User: A tryptophan stands out on a helix of my target, a DUF2521 family protein from Bacillaceae. How does my minibinder meet it?

The target is: MGIVISLEPHRIQKEWKEEKRLLQDLDVREVKATAEKVFTPVFHRFEFPYSFLEEACMDLALEAFLSGGKFSRYVENRALPFTFQLQAGAAAGGIAEELYEFMQCWVEDDPGCYYKEMKEAVDSFIMYWWKRGLETGVRKQSTDFRKR

The starting binder is: DDEDKEKYEEILEELRELKQEFRKAKAEHAEAKKNGDDSSDETRELIKELAMDMMAARRRLFLLLLQ

Computed backbone of the complex, before any changes:
């Protein structure tokens, strides 16, 4: 979590409100269904081996969604300008690394295909929700502008 | 409202501290395992405990945001 703690309570209150607003458009059931679809093949099972792994996937998907939504203010012509692409990649990549590190805690020392399949699934799952957050943030900006 | 915003900030600080401890514990585990140290099982269990603490804190954060 790369959050910089500000001494400004007003900035904290703005982030709180923005995050709640972004999450209004998120269907948690869809997040759960996506996590199951992506990760059950990785575990070679019909379900997660532990419920807390699924919960972690869902919570970090929400964090990715919020992260992507915050970058929406920089979108021009339906894309992030090059000057923000590196920062966006670092933000999404950091969240994916956190999920991967969490999952590694529960995988025995087996460097086989679990390792590679898990990392690929984590990266794609986090990027998907990060992009969904970006798209939602862009849409909400258009709606706010037209509200008048 | 103000109470919820204070909880939000407290949880973010808790997550930051737990992540720092988690990284330390992972570094200690890697060193112990590399050296064949008997403490590697203890550091592995600490890592799992910290991971669960981080998950619990993150869970509380999103329950607060989704209410």
């Amino acid at each position: 979590m790369g959050i910089v703690i500000s001494l400004e309570p007003h900035r904290i209150q703005k982030e709180w409100k923005e995050e709640k607003r972004l999450l209004q458009d998120l269907d948690v059931r869809e997040v759960k269904a996506t996590a199951e679809k992506v990760f059950t093949p990785v575990f070679h099972r019909f379900e997660f081996p532990y419920s807390f792994l699924e919960e972690a996937c869902m919570d970090l998907a929400l964090e990715a969604f919020l992260s992507g939504g915050k970058f929406s203010r920089y979108v021009e012509n339906r894309a992030l300008p090059f000057t923000f692409q590196l920062q966006a990649g670092a933000a999404a990549g950091g969240i994916a690394e956190e999920l991967y590190e969490f999952m590694q805690c529960w995988v025995e020392d087996d460097p086989g295909c679990y390792y590679k399949e898990m990392k690929e699934a984590v990266d794609s799952f986090i990027m998907y929700w990060w992009k969904r957050g970006l798209e939602t943030g862009v849409r909400k900006q258009s709606t706010d502008f037209r509200k008048r | 409202d103000d109470e919820d915003k204070e909880k939000y900030e407290e949880i973010l600080e808790e997550l930051r501290e737990l992540k720092q401890e988690f990284r330390k514990a992972k570094a200690e585990h890697a060193e112990a395992k590399k050296n064949g140290d008997d403490s590697s099982d203890e550091t592995r269990e600490l890592i799992k405990e910290l991971a669960m603490d981080m998950m619990a804190a993150r869970r509380r954060l999103f329950l607060l945001l989704l209410q």

Reply: The structures here are computed, and every effect on binding is a judgment from a predicted interface, with nothing measured. That tryptophan, Trp16, touches both binder helices, through Asp4, Lys5 and Tyr8 on the first and Leu64 and Leu65 on the second. The site also includes the target's Phe52, Phe102, Trp106 and many acidic residues. Each round is compared with the parent sequence, the best binder so far.

User: How does Arg23Lys affect recognition of the target?

Reply: Predicted recognition looks essentially the same. Neither side chain makes a steady target contact from this spot on the first helix, and the charge stays positive. The parent sequence keeps Arg23.

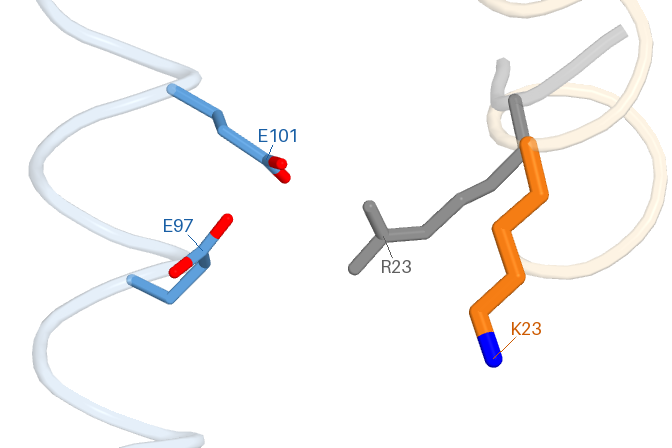
Arg23Lys is shown near Glu97 and Glu101, with the old side chain gray, the new one orange and target residues blue. Throughout, dashed lines are the polar contacts of just the one model drawn; the discussion ignores those that don't recur across predictions.

User: Would Lys48Trp make a stronger or weaker binder?

Reply: Weaker, the prediction says. On the second helix, lysine lies against the target's Cys105 and Trp106, while tryptophan touches only Trp106. The rigid ring may fit less well than a flexible chain, so Lys48 stays.

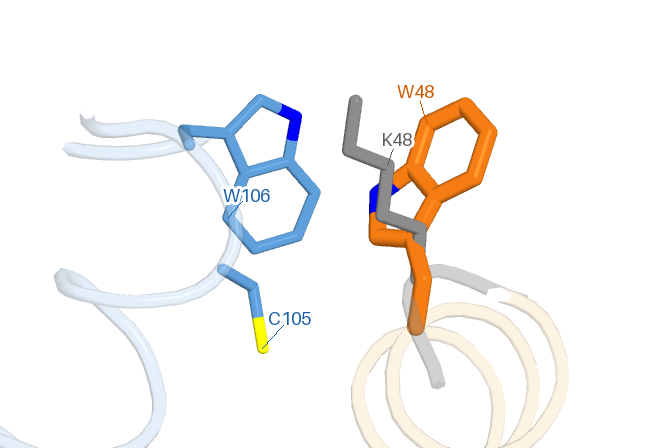
Lys48Trp is shown with the target's Cys105 and Trp106.

User: Is it true that Ala51Ser leaves binding unaffected?

Reply: Yes, essentially, as modelled. Serine preserves this second-helix position's contact with the target's Phe102 and adds a hydrogen bond to its Trp106. That bond may only repay the cost of taking a hydroxyl out of water. Ala51 remains.

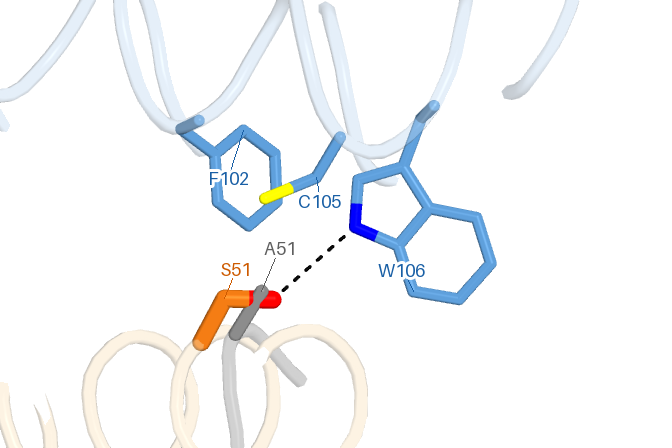
Ala51Ser is shown with the target's Phe102, Cys105 and Trp106.

User: True or false: Glu9Ala costs the binder some binding.

Reply: False; it gains predicted binding. The first-helix glutamate has no steady partner, whereas alanine rests against the target's Ile12. The binder's Leu65 also gains a backbone hydrogen bond to the target's Lys20. A small, helix-favoring, nonpolar residue plausibly suits Ile12 better than a charge does. This swap enters the parent sequence.

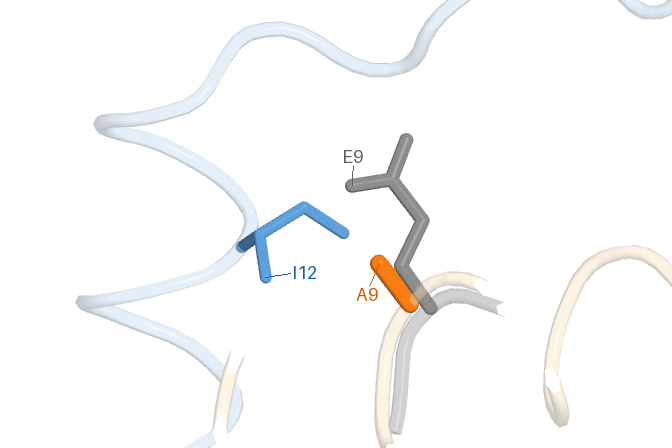
Glu9Ala is shown with the target's Ile12.

User: Which way does binding move with Arg58Gly?

Reply: Downward: computed binding deteriorates. From the second helix, arginine lies along the target's Asp59 and Leu60 and forms salt bridges with its Glu63 and Glu98. Glycine only grazes Asp59, and the binder's neighboring Arg59 loses its bridge to that aspartate. Lost charge pairing and glycine's poor helix propensity could both contribute. Arg58 stays.

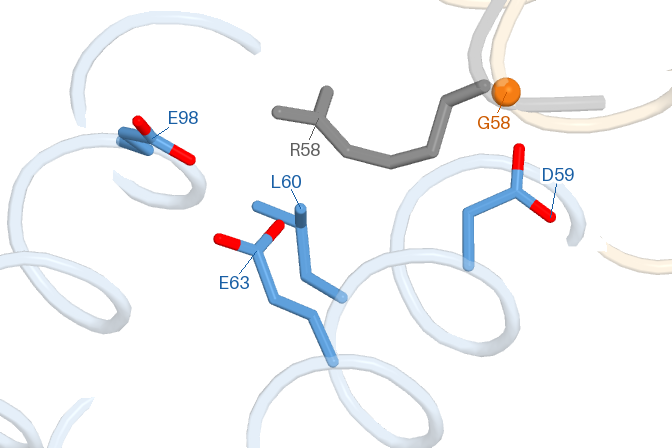
Arg58Gly is shown with the target's Asp59, Leu60, Glu63 and Glu98.

User: What does Lys26Leu/Ile47Ala/Phe62Gln do to recognition?

Reply: Recognition is predicted to suffer. Leu26 still meets the target's Glu101, and position 47 hardly reaches its Cys105 either way. On the second helix, Phe62 spans the target's Leu23, Asp59, Leu62, Glu63 and Leu66, but glutamine retains only Asp59 and Leu62. Reduced cover for those leucines is a plausible cause, though no swap is isolated. None is kept.

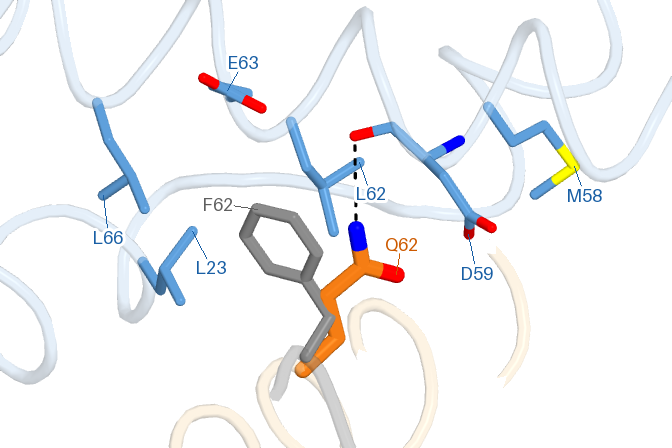
Phe62Gln is shown with the target's Leu23, Met58, Asp59, Leu62, Glu63 and Leu66.

User: Would you call Arg23Lys/Lys26Phe/Met55Val stronger or weaker?

Reply: Stronger, by prediction. Lys23 now forms salt bridges with the target's Glu97 and Glu101, and Phe26 lies against Glu101 as lysine did. On the second helix, Val55 keeps contact with the target's Phe52 and trades Phe102 for Ala56. The binder's Phe22 gains Phe102, and its Ala51 gains Phe52 and Trp106, suggesting that the shorter valine lets neighbors settle closer. Arg23Lys alone made no difference earlier, so credit belongs to the combination, which becomes the parent sequence.

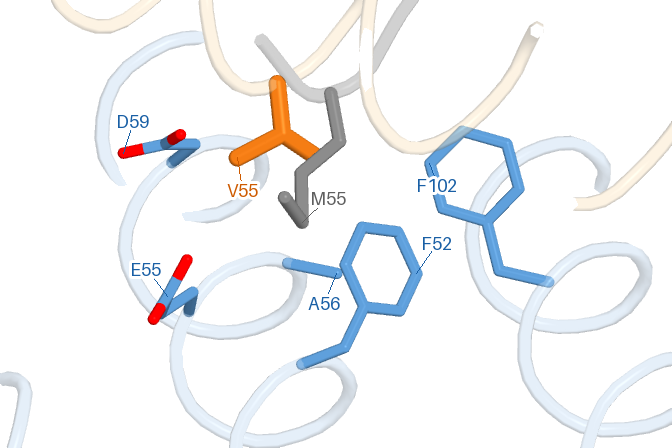
Met55Val is shown with the target's Phe52, Glu55, Ala56, Asp59 and Phe102.

User: Does Ala9Ile/Lys19Glu/Arg44Glu leave binding unaffected?

Reply: No, binding is expected to drop. On the first helix, Lys19's salt bridge with the target's Glu98 gives way to like charges close together. Glu44 lacks arginine's hydrogen bond to the backbone of the target's Cys105, and Ile9 loses touch with its Ile12. Repulsion is a reasonable suspect, but each swap removes something. The parent sequence stands.

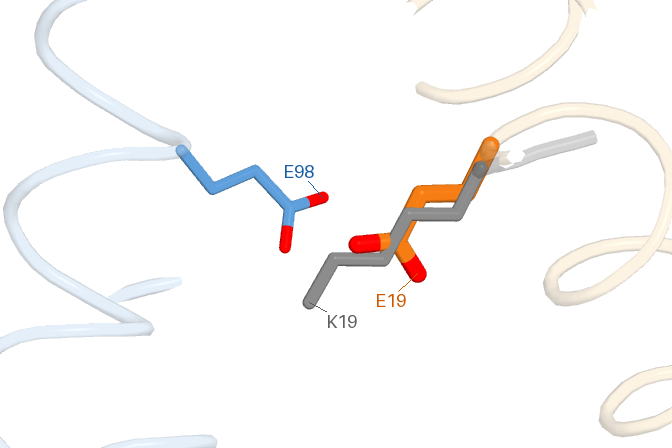
Lys19Glu is shown with the target's Glu98.

User: True or false: Leu12Ser/Lys33Met/Lys48Arg costs binding.

Reply: True, and the predicted loss is large. Met33 gives up a salt bridge with the target's Glu108, though Arg48 keeps Trp106 and adds a hydrogen bond to the Cys105 backbone on the target. Binder position 12 has no steady target contact either way. These contacts hardly explain so large a drop; serine might weaken the binder's own fold. All are set aside.

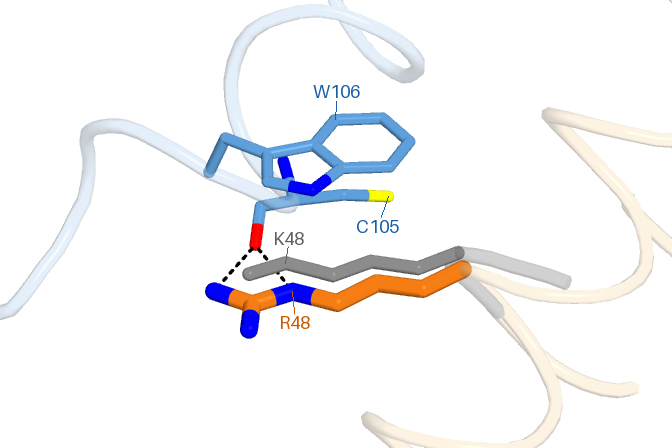
Lys48Arg is shown with the target's Cys105 and Trp106.

User: In which direction does Lys19Arg/Phe22Trp/Arg59Lys move binding?

Reply: Sharply downward in the prediction. Arg19 bridges to the target's Glu63 as well as Glu98, Lys59 pairs with its Glu55, and Trp22 touches Glu101 and Phe102 as phenylalanine did. However, the binder's Lys23 loses its salt bridges, and its Ala51 leaves the target's Trp106. Bulkier first-helix residues may disturb the surrounding fit. The parent sequence is unchanged.

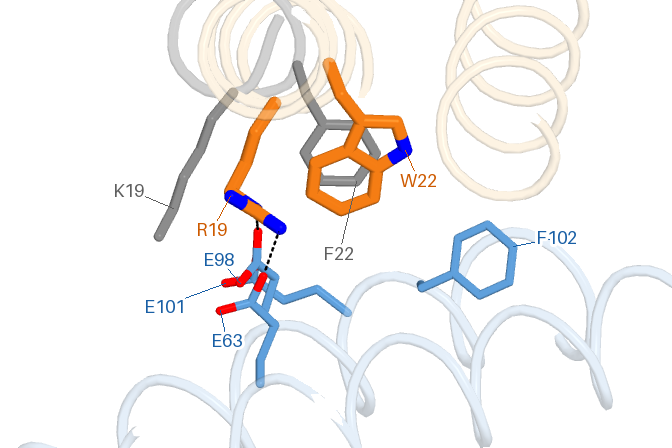
Phe22Trp and Lys19Arg are shown with the target's Glu63, Glu98, Glu101 and Phe102.

User: Can you help me understand how Leu65Phe affects recognition?

Reply: Modelled recognition suffers badly. Near the end of the second helix, both side chains contact the target's Trp16, Glu19, Lys20 and Leu23. With phenylalanine, though, binder positions 65 and 67 lose their backbone hydrogen bonds to Lys20, and the binder's Leu66 comes away from Leu23. The ring probably crowds a space sized for leucine, so Leu65 stays.

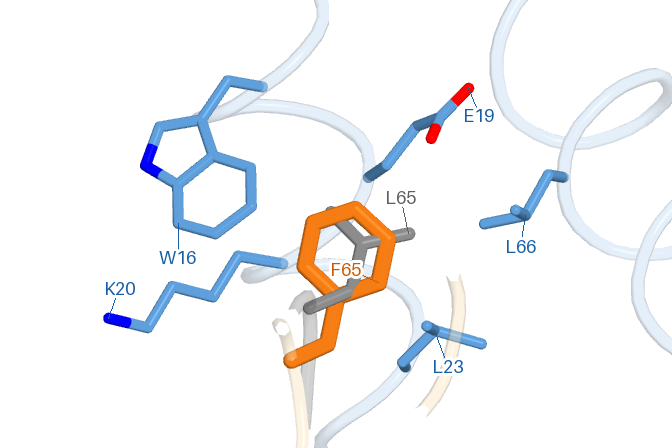
Leu65Phe is shown with the target's Trp16, Glu19, Lys20, Leu23 and Leu66.

User: Is a Lys33Arg binder stronger or weaker?

Reply: Neither; predicted binding is comparable. Both residues reach from the first helix to form a salt bridge with Glu108 in a target loop. Arginine also leans against that glutamate, to no evident benefit, so either positive side chain seems to serve. Lys33 remains.

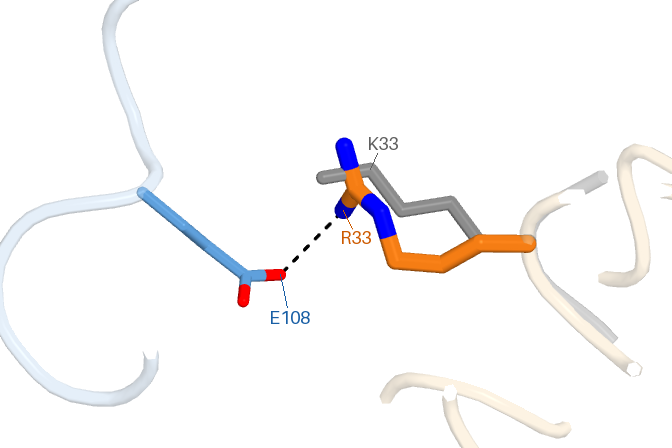
Lys33Arg is shown with the target's Glu108.

User: Is binding unaffected by Met52Phe/Arg58Glu/Leu65Thr?

Reply: No, predicted binding drops steeply, and the binder cannot be placed with confidence, so its new contacts are unknown. In the parent sequence, Met52 meets the target's Phe52 and Trp106, Arg58 pairs with its Glu98, and Leu65 covers the patch around its Trp16. A rigid ring, a reversed charge and a shorter polar residue could each disrupt the second helix's fit. None carries forward.

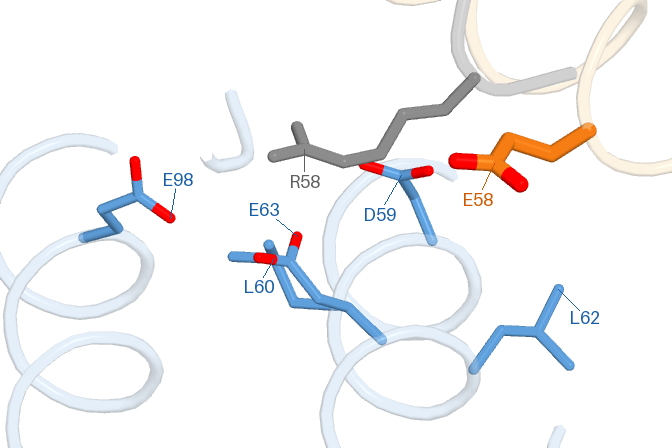
Arg58Glu is shown with the target's Asp59, Leu60, Leu62, Glu63 and Glu98.

User: True or false: Phe26Met/Lys33Val/Arg44Gln gives up some binding.

Reply: True, computed binding falls. Met26 still touches the target's Glu101, but Val33 cannot bridge to its Glu108, and Gln44 loses the hydrogen bond to its Cys105 backbone. The binder's Ala51 and Val55 also leave the target's Phe52. The lost polar links may help seat this end of the binder, though the swaps cannot be separated. The parent sequence holds.

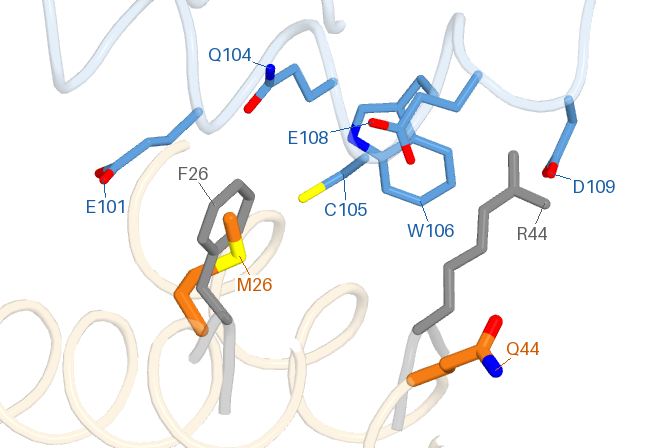
Phe26Met and Arg44Gln are shown with the target's Glu101, Gln104, Cys105, Trp106, Glu108 and Asp109.

User: For Tyr8Trp/Lys19Arg/Phe22His, what is the direction of any change?

Reply: Downward, by a wide predicted margin, and the binder shifts position. Tyr8 nestles against the target's Ile12, Trp16 and Glu19, hydrogen bonding to the last, whereas tryptophan sits against its Lys20 and Leu23. Arg19 adds the target's Leu60 and Glu63, and His22 keeps Phe102 but loses Glu101. The binder's Asp4 also leaves Trp16, suggesting that the first helix is displaced, though no single swap can be blamed. None is adopted.

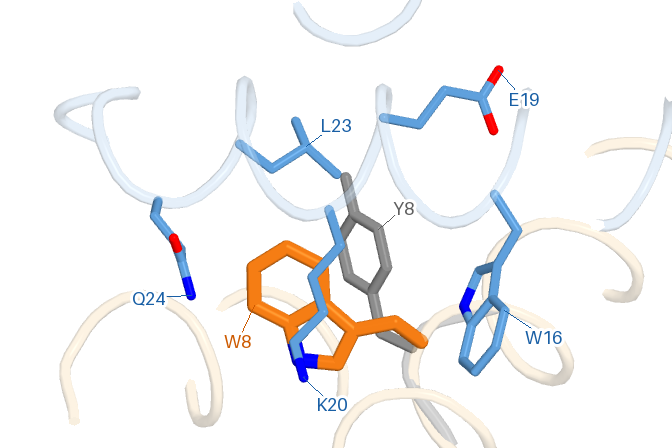
Tyr8Trp is shown with the target's Trp16, Glu19, Lys20, Leu23 and Gln24, with the old binder laid onto the new pose.

User: How is recognition affected by Tyr8Phe/Met52Tyr/Phe62Asp?

Reply: It is predicted to suffer severely, with no reliable placement of the binder from which to read contacts. Phe8 lacks the hydroxyl that can bond to the target's Glu19, Tyr52 replaces a flexible chain beside its Phe52 and Trp106, and Asp62 brings negative charge where phenylalanine met its Asp59 and Leu62. Any of these might contribute. The parent sequence stays.

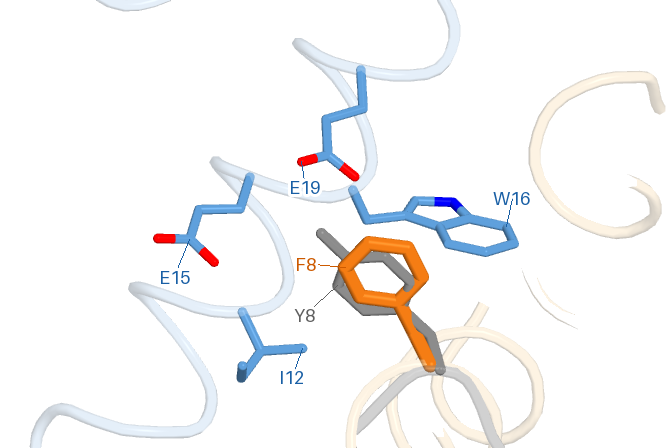
Tyr8Phe is shown with the target's Ile12, Glu15, Trp16 and Glu19, with the variant laid onto the earlier design's pose.

User: Does Gln67Glu give a stronger or weaker binder?

Reply: Neither, as far as the prediction shows. The binder's terminal glutamine makes a backbone hydrogen bond to the target's Lys20, while glutamate only brushes that lysine and forms no salt bridge. This chain end may be too mobile to matter much. Gln67 remains.

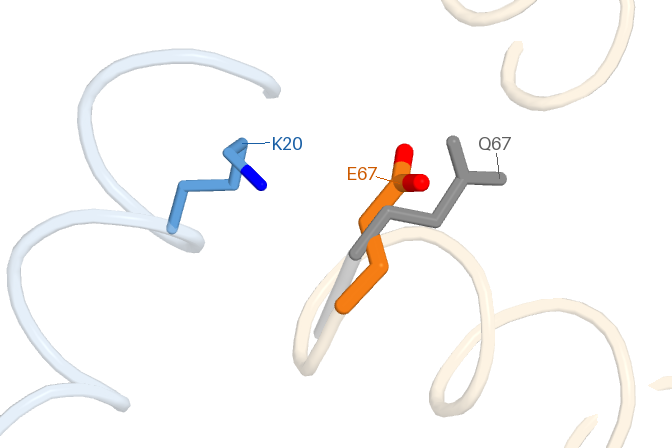
Gln67Glu is shown with the target's Lys20.

User: Which design is best overall?

Reply: The one carrying Glu9Ala/Arg23Lys/Lys26Phe/Met55Val, which has a confidently modelled interface and is predicted to bind better than the start.

Its sequence is: DDEDKEKYAEILEELRELKQEFKKAFAEHAEAKKNGDDSSDETRELIKELAMDMVAARRRLFLLLLQ

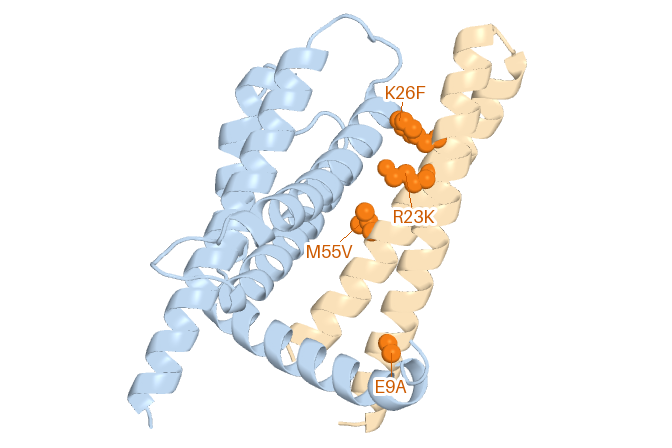
The final complex is shown with the target pale blue, the binder pale orange and side chains that differ from the start as orange spheres.

User: What does this target want from a binder?

Reply: The predictions favor closely fitted nonpolar side chains alongside positive charges. Around the target's Ile12 and Trp16, they favor Tyr8, a small Ala9 and leucine at 65. Against its Phe52, Phe102 and Trp106, they favor Phe22, compact Ala51 and Val55, and flexible Met52 and Lys48, while Phe62 covers the target's Leu62 and Phe26 rests on its Glu101.

For the target's acidic residues, they favor Lys19 and Arg58 facing Glu98, Lys23 facing Glu97 and Glu101, and lysine or arginine at 33 facing Glu108, with Arg44 reaching the Cys105 backbone.

Single swaps argue most directly against phenylalanine at 65, tryptophan at 48 and glycine at 58. Combined swaps suggest, less firmly, avoiding acids at 19, 44, 58 and 62, larger side chains at 8, 19 and 22, and rings at 52. An added contact is favored only when the surrounding fit survives it.